# Designing a minibinder against a DUF1579 domain-containing protein

The target is a DUF1579 domain-containing protein from Alphaproteobacteria, and the sequence used here may be just one domain of it.

Target sequence: MNCRSRRLPWGVIPLLSLMGNAGAAPAVLDGYAGTFSGSGTILEGPDATSHHVSCRFTILQQGATGLSLQGTCWAYLIISRSISADLAWNSRSGQVTGTYTGSRVGTARLSGRQTGTDFDLTIEWPKPLYGDTTAQMMVANLGPDRFRIIVTDRIGANGPVRATTDLTLLRR

The binding site lies mostly on strands. It includes a stretch of small residues (S37, G38 and S39), the segments H52 to R56 and T168 to R172, and a hydrophobic patch formed by W74, I78 and the loop residues Y76 and L77. The binder is a 79-residue minibinder that meets this surface mainly with its second and third helices.

Starting binder: MIKEIKEKVKNAKTLKDFDKVWIDLYKVFSQDDVHDVYEDLSELLKANGFSNNPIDKPLPKDIQKIVSDGLFDFIAEHQ

Modelled complex:
Amino acid sequence: MNCRSRRLPWGVIPLLSLMGNAGAAPAVLDGYAGTFSGSGTILEGPDATSHHVSCRFTILQQGATGLSLQGTCWAYLIISRSISADLAWNSRSGQVTGTYTGSRVGTARLSGRQTGTDFDLTIEWPKPLYGDTTAQMMVANLGPDRFRIIVTDRIGANGPVRATTDLTLLRR
Amino acid sequence: MIKEIKEKVKNAKTLKDFDKVWIDLYKVFSQDDVHDVYEDLSELLKANGFSNNPIDKPLPKDIQKIVSDGLFDFIAEHQ
């Protein structure tokens, strides 16, 4: 009667093969986790004046689908600002949420999408910055030891969209 | 390009001038090494009371020399 009892152990073999293919960590985390030094430009002040900045960041893995960033940026040798950010994403949907602290207007909310090893995010400022409360952030993996952060914002209600941050970061 | 960088260091008087030197240093030297000397000279300036110096105002001559000597030493060590 029960010739089809549970004597099919061979169904485990495909699972063992999959275990052999599982990476220790997602490629996204490997590309971003670590200590980085970088430089680039920011826009500051009512005239959106360009400044060169130098930065050092530490990025830590936060579970399988999250990152935390802590660091400092310097300008003109003596001006410094602490930067922090946290990202969490859903690996199935690619949805991303997070926070960013380091702007003069306070802590911002981040939301958007993770696509491959990149993040395409909207920044929501707690107060208007350059006449609005949103900006766009791209975080792009440029290779095993390099990534880029670009923030774009409209400067004034009817003004141009400009890069208000453009940083390239290299692993130490 | 090292010769041009040294000339900029020699002629630099303001924080703004020195910051232009670092733009060039990042093109030629290891980014991590350049950032280390940046942090060192930043801390030295702050310790000497220049935490709020205007970026366009010439630094005192002895302070200019501290920064320029630090940059010349860096270039000599990493050439």

All structures and binding outcomes here are computational predictions, and none comes from an experiment. Each candidate carries one or more binder mutations and is compared with the parent, the best design up to that point.

## Q31R

Q31R makes a poorer predicted binder than the starting design. In helix 3, the binder's Q31 rests against target S37, G38 and L170. Arginine keeps the L170 contact and hydrogen-bonds to S39, but leaves S37 and G38. Binder K16 also loses target Y76, and binder D32 loses its salt bridge to target R56. A long, charged side chain may fit this uncharged surface badly. The starting design remains the parent.

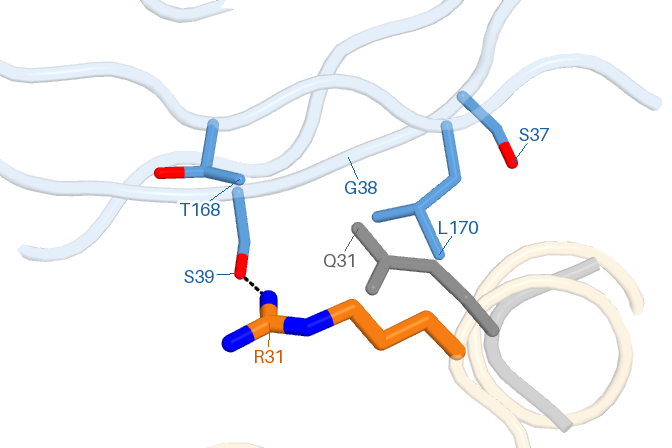
Q31R is shown near target S37, G38, S39 and L170, with the old side chain in gray, the new one in orange and target residues in blue. Each close-up shows one of several predicted models, with close polar atoms joined by dashes; the text counts only contacts that most of the models share.

## Q31M

With Q31M, predicted affinity is higher. Methionine touches the same target residues as glutamine: S37, G38 and L170. The likely difference is chemical, since a nonpolar side chain can cover glycine and leucine without burying an amide that needs hydrogen-bond partners. Elsewhere, binder S42 gains packing against target L77, while binder K16 loses its contact with target Y76 and binder D19 its hydrogen bond to that residue's backbone. Q31M is carried forward.

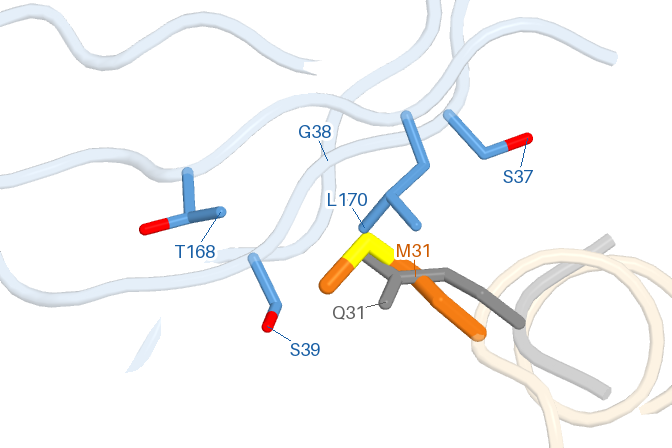
Q31M is shown with target S37, G38, S39, T168 and L170.

## D19E

D19E leaves predicted affinity about the same. The binder's D19, in helix 2, lies against target Y76. The longer glutamate keeps that contact, reaches target H52, and hydrogen-bonds to both H52 and the Y76 backbone, while binder S42 stops packing against target L77. New hydrogen bonds need not bring a net gain, perhaps because they replace bonds to water. The parent keeps D19.

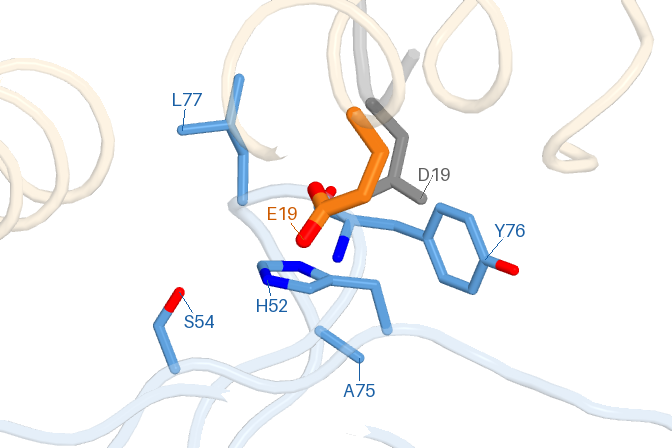
D19E is shown near target H52, A75, Y76 and L77.

## I55Q

I55Q gives a much poorer predicted binder. In the parent, I55 sits in a binder loop and leans on the ring of target Y76. With glutamine, the binder cannot be placed reliably, so its new contacts are unknown. A polar side chain may be a bad partner for the ring, or may unsettle the loop, but either explanation is tentative. I55 stays.

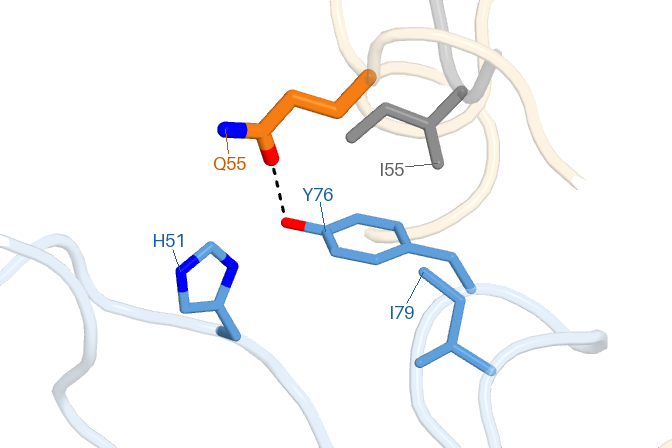
I55Q is shown with target H51, Y76 and I79.

## L15A/S51D

Predicted affinity is far lower for L15A/S51D. Binder L15, in helix 2, covers target L77 and I78, whereas alanine touches Y76 and I78 and loses L77. Binder loop residue S51 only grazes I78, and aspartate makes no consistent contact. Binder K16 regains target Y76, but binder D32 loses its hydrogen bond to target S37 and binder H35 leaves target R56. Reduced hydrophobic coverage and a new charge near I78 could each be costly, and this pair cannot separate them. Neither mutation is kept.

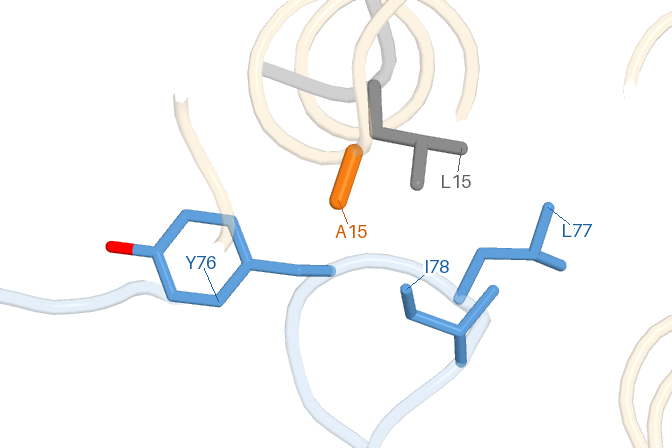
L15A is shown beside target Y76, L77 and I78.

## Y26F/M31Q

The Y26F/M31Q candidate is a far poorer predicted binder. Binder Y26, in helix 2, packs against target S39 and H52 and hydrogen-bonds to S54. Phenylalanine lacks the hydroxyl and only brushes S54. Glutamine at binder position 31 has just marginal contact with target S37 and L170. The salt bridge from binder D36 to target R172 disappears, as does the packing of binder S42 on target L77. M31Q undoes an earlier gain, so the loss cannot be assigned to the missing hydroxyl alone. The parent is unchanged.

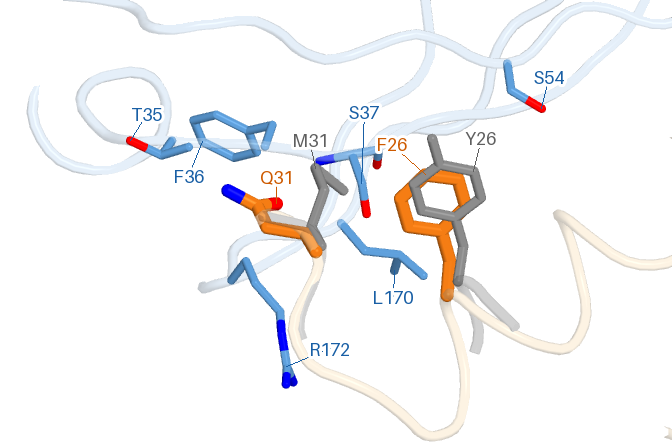
Y26F/M31Q is shown with the old binder laid onto the new pose, near target S37, S54, L170 and R172.

## W22F/L41V

W22F/L41V raises predicted affinity. Both binder positions face target L77, one from helix 2 and the other from helix 3. Phenylalanine maintains the contact that tryptophan makes, and valine packs against L77 where leucine hardly reaches it. The gain comes even though binder Y38 loses a hydrogen bond to the target Y76 backbone and binder S42 loses packing on L77. The smaller hydrophobic side chains may let the helices fit more closely around L77, though neither is tested alone. Both enter the new parent.

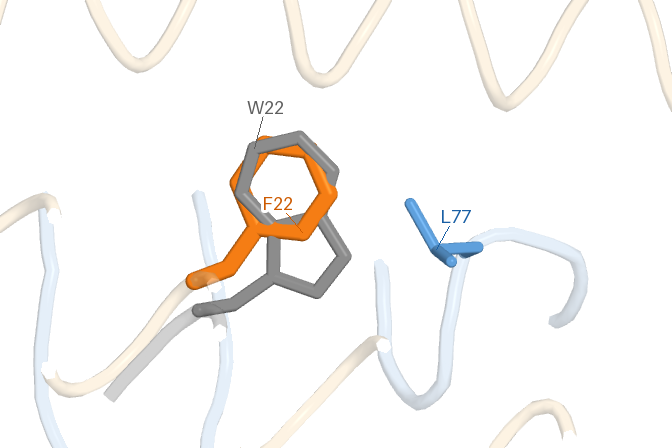
W22F is shown next to target L77.

## D32N

D32N yields a better predicted binder. In helix 3, binder D32 hydrogen-bonds to target S37 and forms a salt bridge with R172. Asparagine gives up the salt bridge but keeps the S37 bond and the packing against R172. It also contacts target L170 and hydrogen-bonds to the R171 backbone, while binder H35 loses contact with target R56. Unlike a carboxylate, an amide can donate a hydrogen bond, and a neutral group probably sits more comfortably beside leucine. D32N is carried forward.

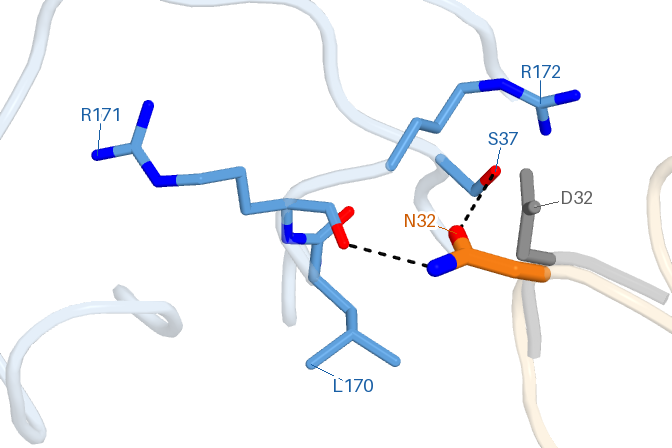
D32N is shown with target S37, L170, R171 and R172.

## Y38K/E39K

For Y38K/E39K, predicted affinity is much lower. Binder Y38, in helix 3, lies against target S54, W74 and L77 and hydrogen-bonds to the L77 backbone. Lysine still touches S54 and L77 and bonds to H52 and S54, but loses W74 and the backbone bond. Binder E39 pairs with target R56 and packs against W74, whereas K39 loses the salt bridge and scarcely touches W74.

New hydrogen bonds from binder H35 to the target C55 backbone and from binder S42 to target W74 do not compensate. Removing an aromatic ring and putting positive charge near R56 are both plausible causes. The pair is discarded.

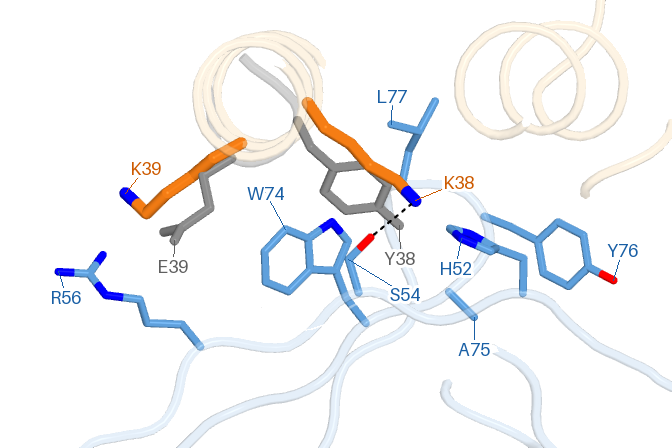
Y38K/E39K is shown near target H52, S54, R56, W74 and L77.

## S30V/N32D

S30V/N32D makes a much poorer predicted binder. Binder loop residue S30 lightly touches target L170, and valine has no lasting target contact. Aspartate at binder position 32 restores the salt bridge to target R172 but loses L170 and the R171 backbone bond. Binder M31 also loses contact with target T168. The result fits the earlier preference for asparagine, although valine may add a cost of its own by altering the loop. The parent keeps S30 and N32.

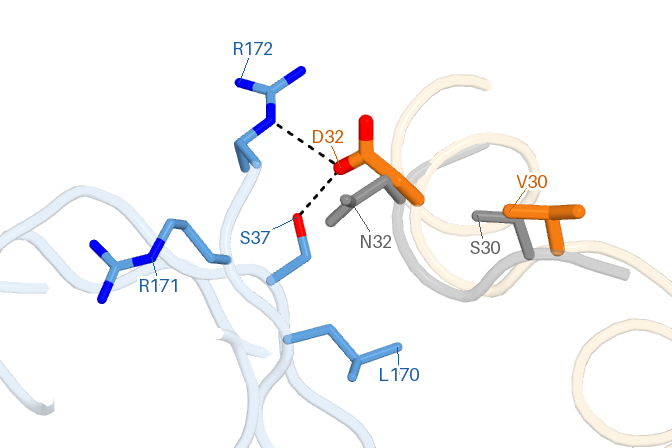
S30V/N32D is shown with target S37, L170, R171 and R172.

## S51Q

Predicted affinity is essentially unchanged by S51Q. Serine and glutamine at this binder loop position both just skim target I78, so the extra length adds little. The position tolerates a larger neutral residue, though that does not settle whether the earlier aspartate is harmless. S51 is retained.

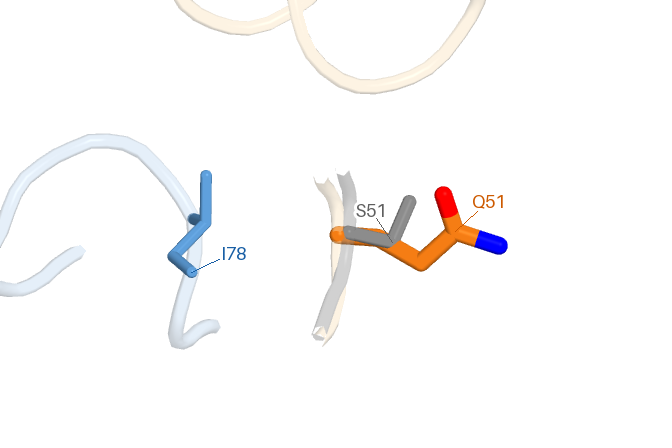
S51Q is shown beside target I78.

## I23Q

I23Q is about as good a predicted binder as the parent. Binder I23, in helix 2, rests against target H52, and glutamine does the same. Histidine is both aromatic and polar, which may explain why it accepts either neighbor. The parent keeps I23.

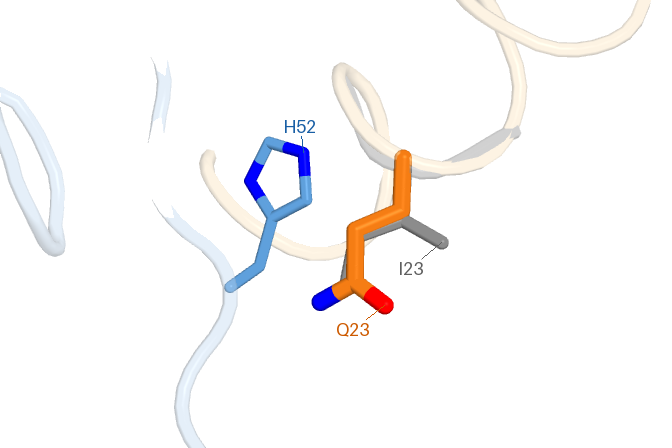
I23Q is shown next to target H52.

## V41I/S42T

With V41I/S42T, predicted affinity stays about level. At binder position 41, isoleucine contacts target L77 as valine does. Threonine at position 42 preserves serine's hydrogen bond to the L77 backbone and adds packing against that residue. Both mutations conserve the original chemistry, and helix 3 seems to have room for the added carbon without benefiting from it. Neither is adopted.

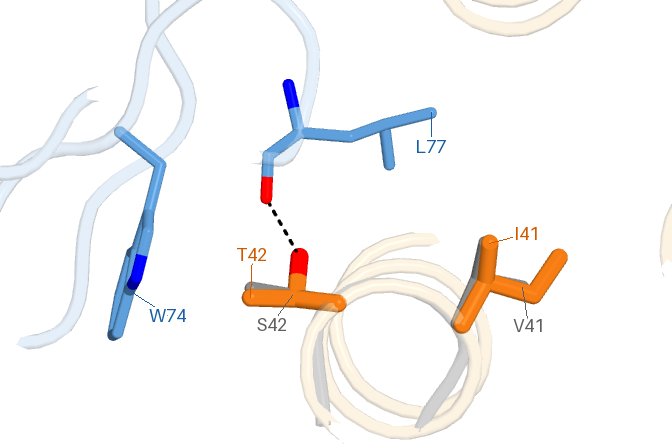
V41I/S42T is shown with target W74 and L77.

## N53V

N53V makes no clear difference to predicted affinity. This binder loop position has only a glancing contact with target I78, whether it holds asparagine or valine. A hydrophobic side chain presumably needs closer packing than this to help. N53 stays.

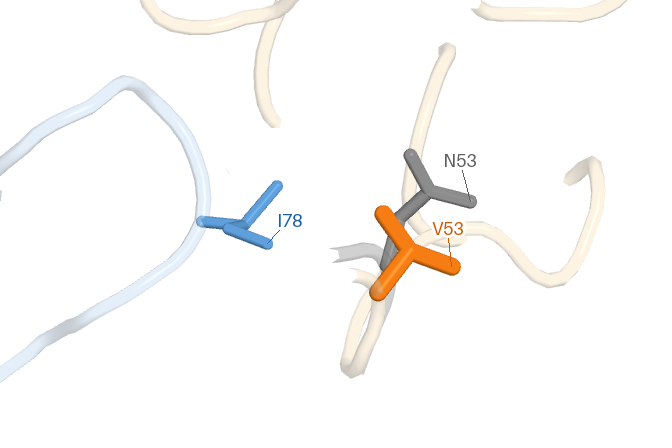
N53V is shown near target I78.

## M31I

The M31I candidate is a comparable predicted binder to the parent. In this parent, binder M31 spreads across target S37, G38, S39, T168, L169 and L170. The shorter isoleucine loses S39 and L169 but keeps the rest, and binder H35 gains a hydrogen bond to target S54. This suggests that nonpolar coverage matters more here than methionine's exact shape. The parent keeps M31.

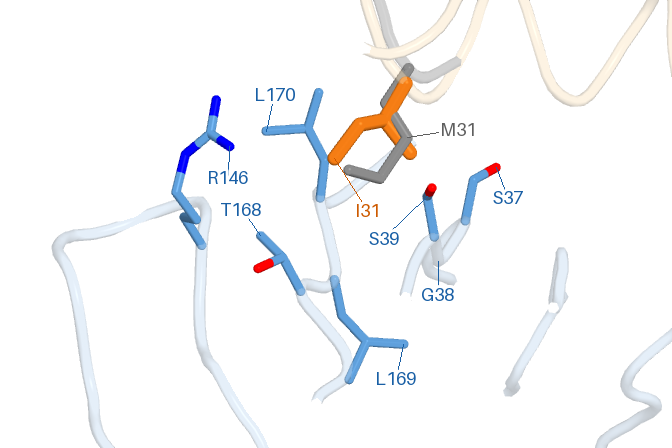
M31I is shown with target S37, G38, S39, T168, L169 and L170.

## M31G/N32D

M31G/N32D lowers predicted affinity. Without a side chain, binder G31 makes only faint contact with target S37 and L170. Binder D32 keeps the hydrogen bond to target S37 and forms salt bridges with R56 and R172, but loses L170 and the R171 backbone bond. Binder Y26 and H35 gain packing against target S54 and R56, respectively. These additions apparently cannot replace what methionine and asparagine supply, though each mutation's share is unknown. Both are rejected.

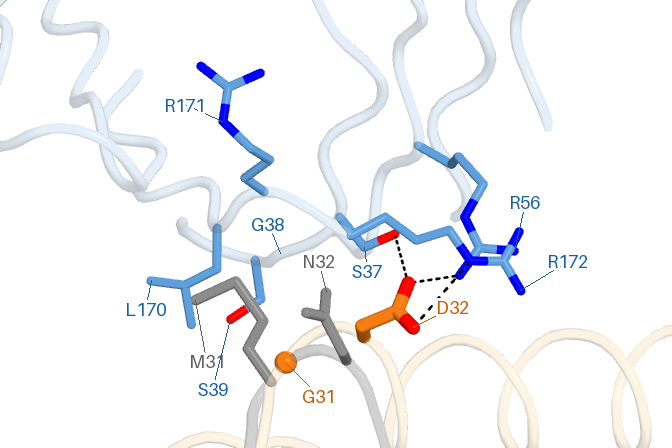
M31G/N32D is shown near target S37, G38, R56, L170, R171 and R172.

## The final design

The best design overall carries W22F/Q31M/D32N/L41V. It is a far better predicted binder than the starting design, and its interface is modelled with confidence.

Final binder: MIKEIKEKVKNAKTLKDFDKVFIDLYKVFSMNDVHDVYEDVSELLKANGFSNNPIDKPLPKDIQKIVSDGLFDFIAEHQ

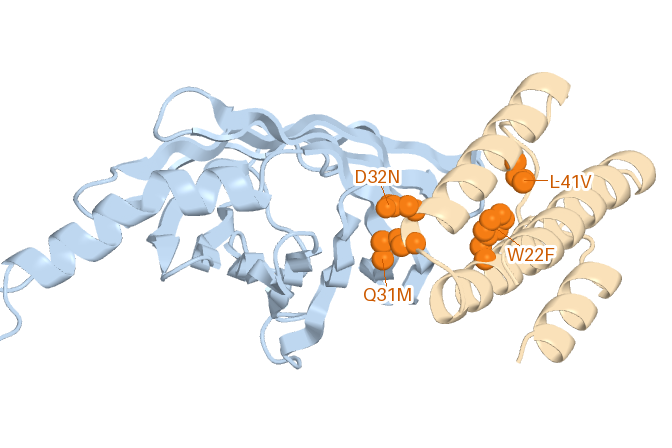
The whole final complex is shown with the target in pale blue, the binder in pale orange and the side chains that differ from the start as orange spheres.

## What this target wants from a binder

The predictions favor a nonpolar side chain, methionine or isoleucine, at binder position 31 to cover target S37, G38 and L170. At position 32 they favor asparagine, which reaches target S37 and the R171 backbone, over aspartate and its salt bridges.

Around target Y76, L77 and I78, the favored design offers hydrophobic residues: L15, F22, V41, L45 and I55. Binder Y26, H35 and Y38 cover the surface around target S54, while the acidic D36 and E39 meet target R56. Support for L15, F22, Y26, Y38, E39 and V41 comes from paired mutations, and D36, H35 and L45 are never varied, so their individual importance is uncertain.

The predictions argue against arginine at binder position 31, glutamine at 55, and lysines at 38 and 39 together. Positions 19, 23, 51 and 53 each tolerate a substitution without improving, a reminder that an extra hydrogen bond or a more hydrophobic side chain does not by itself raise predicted affinity.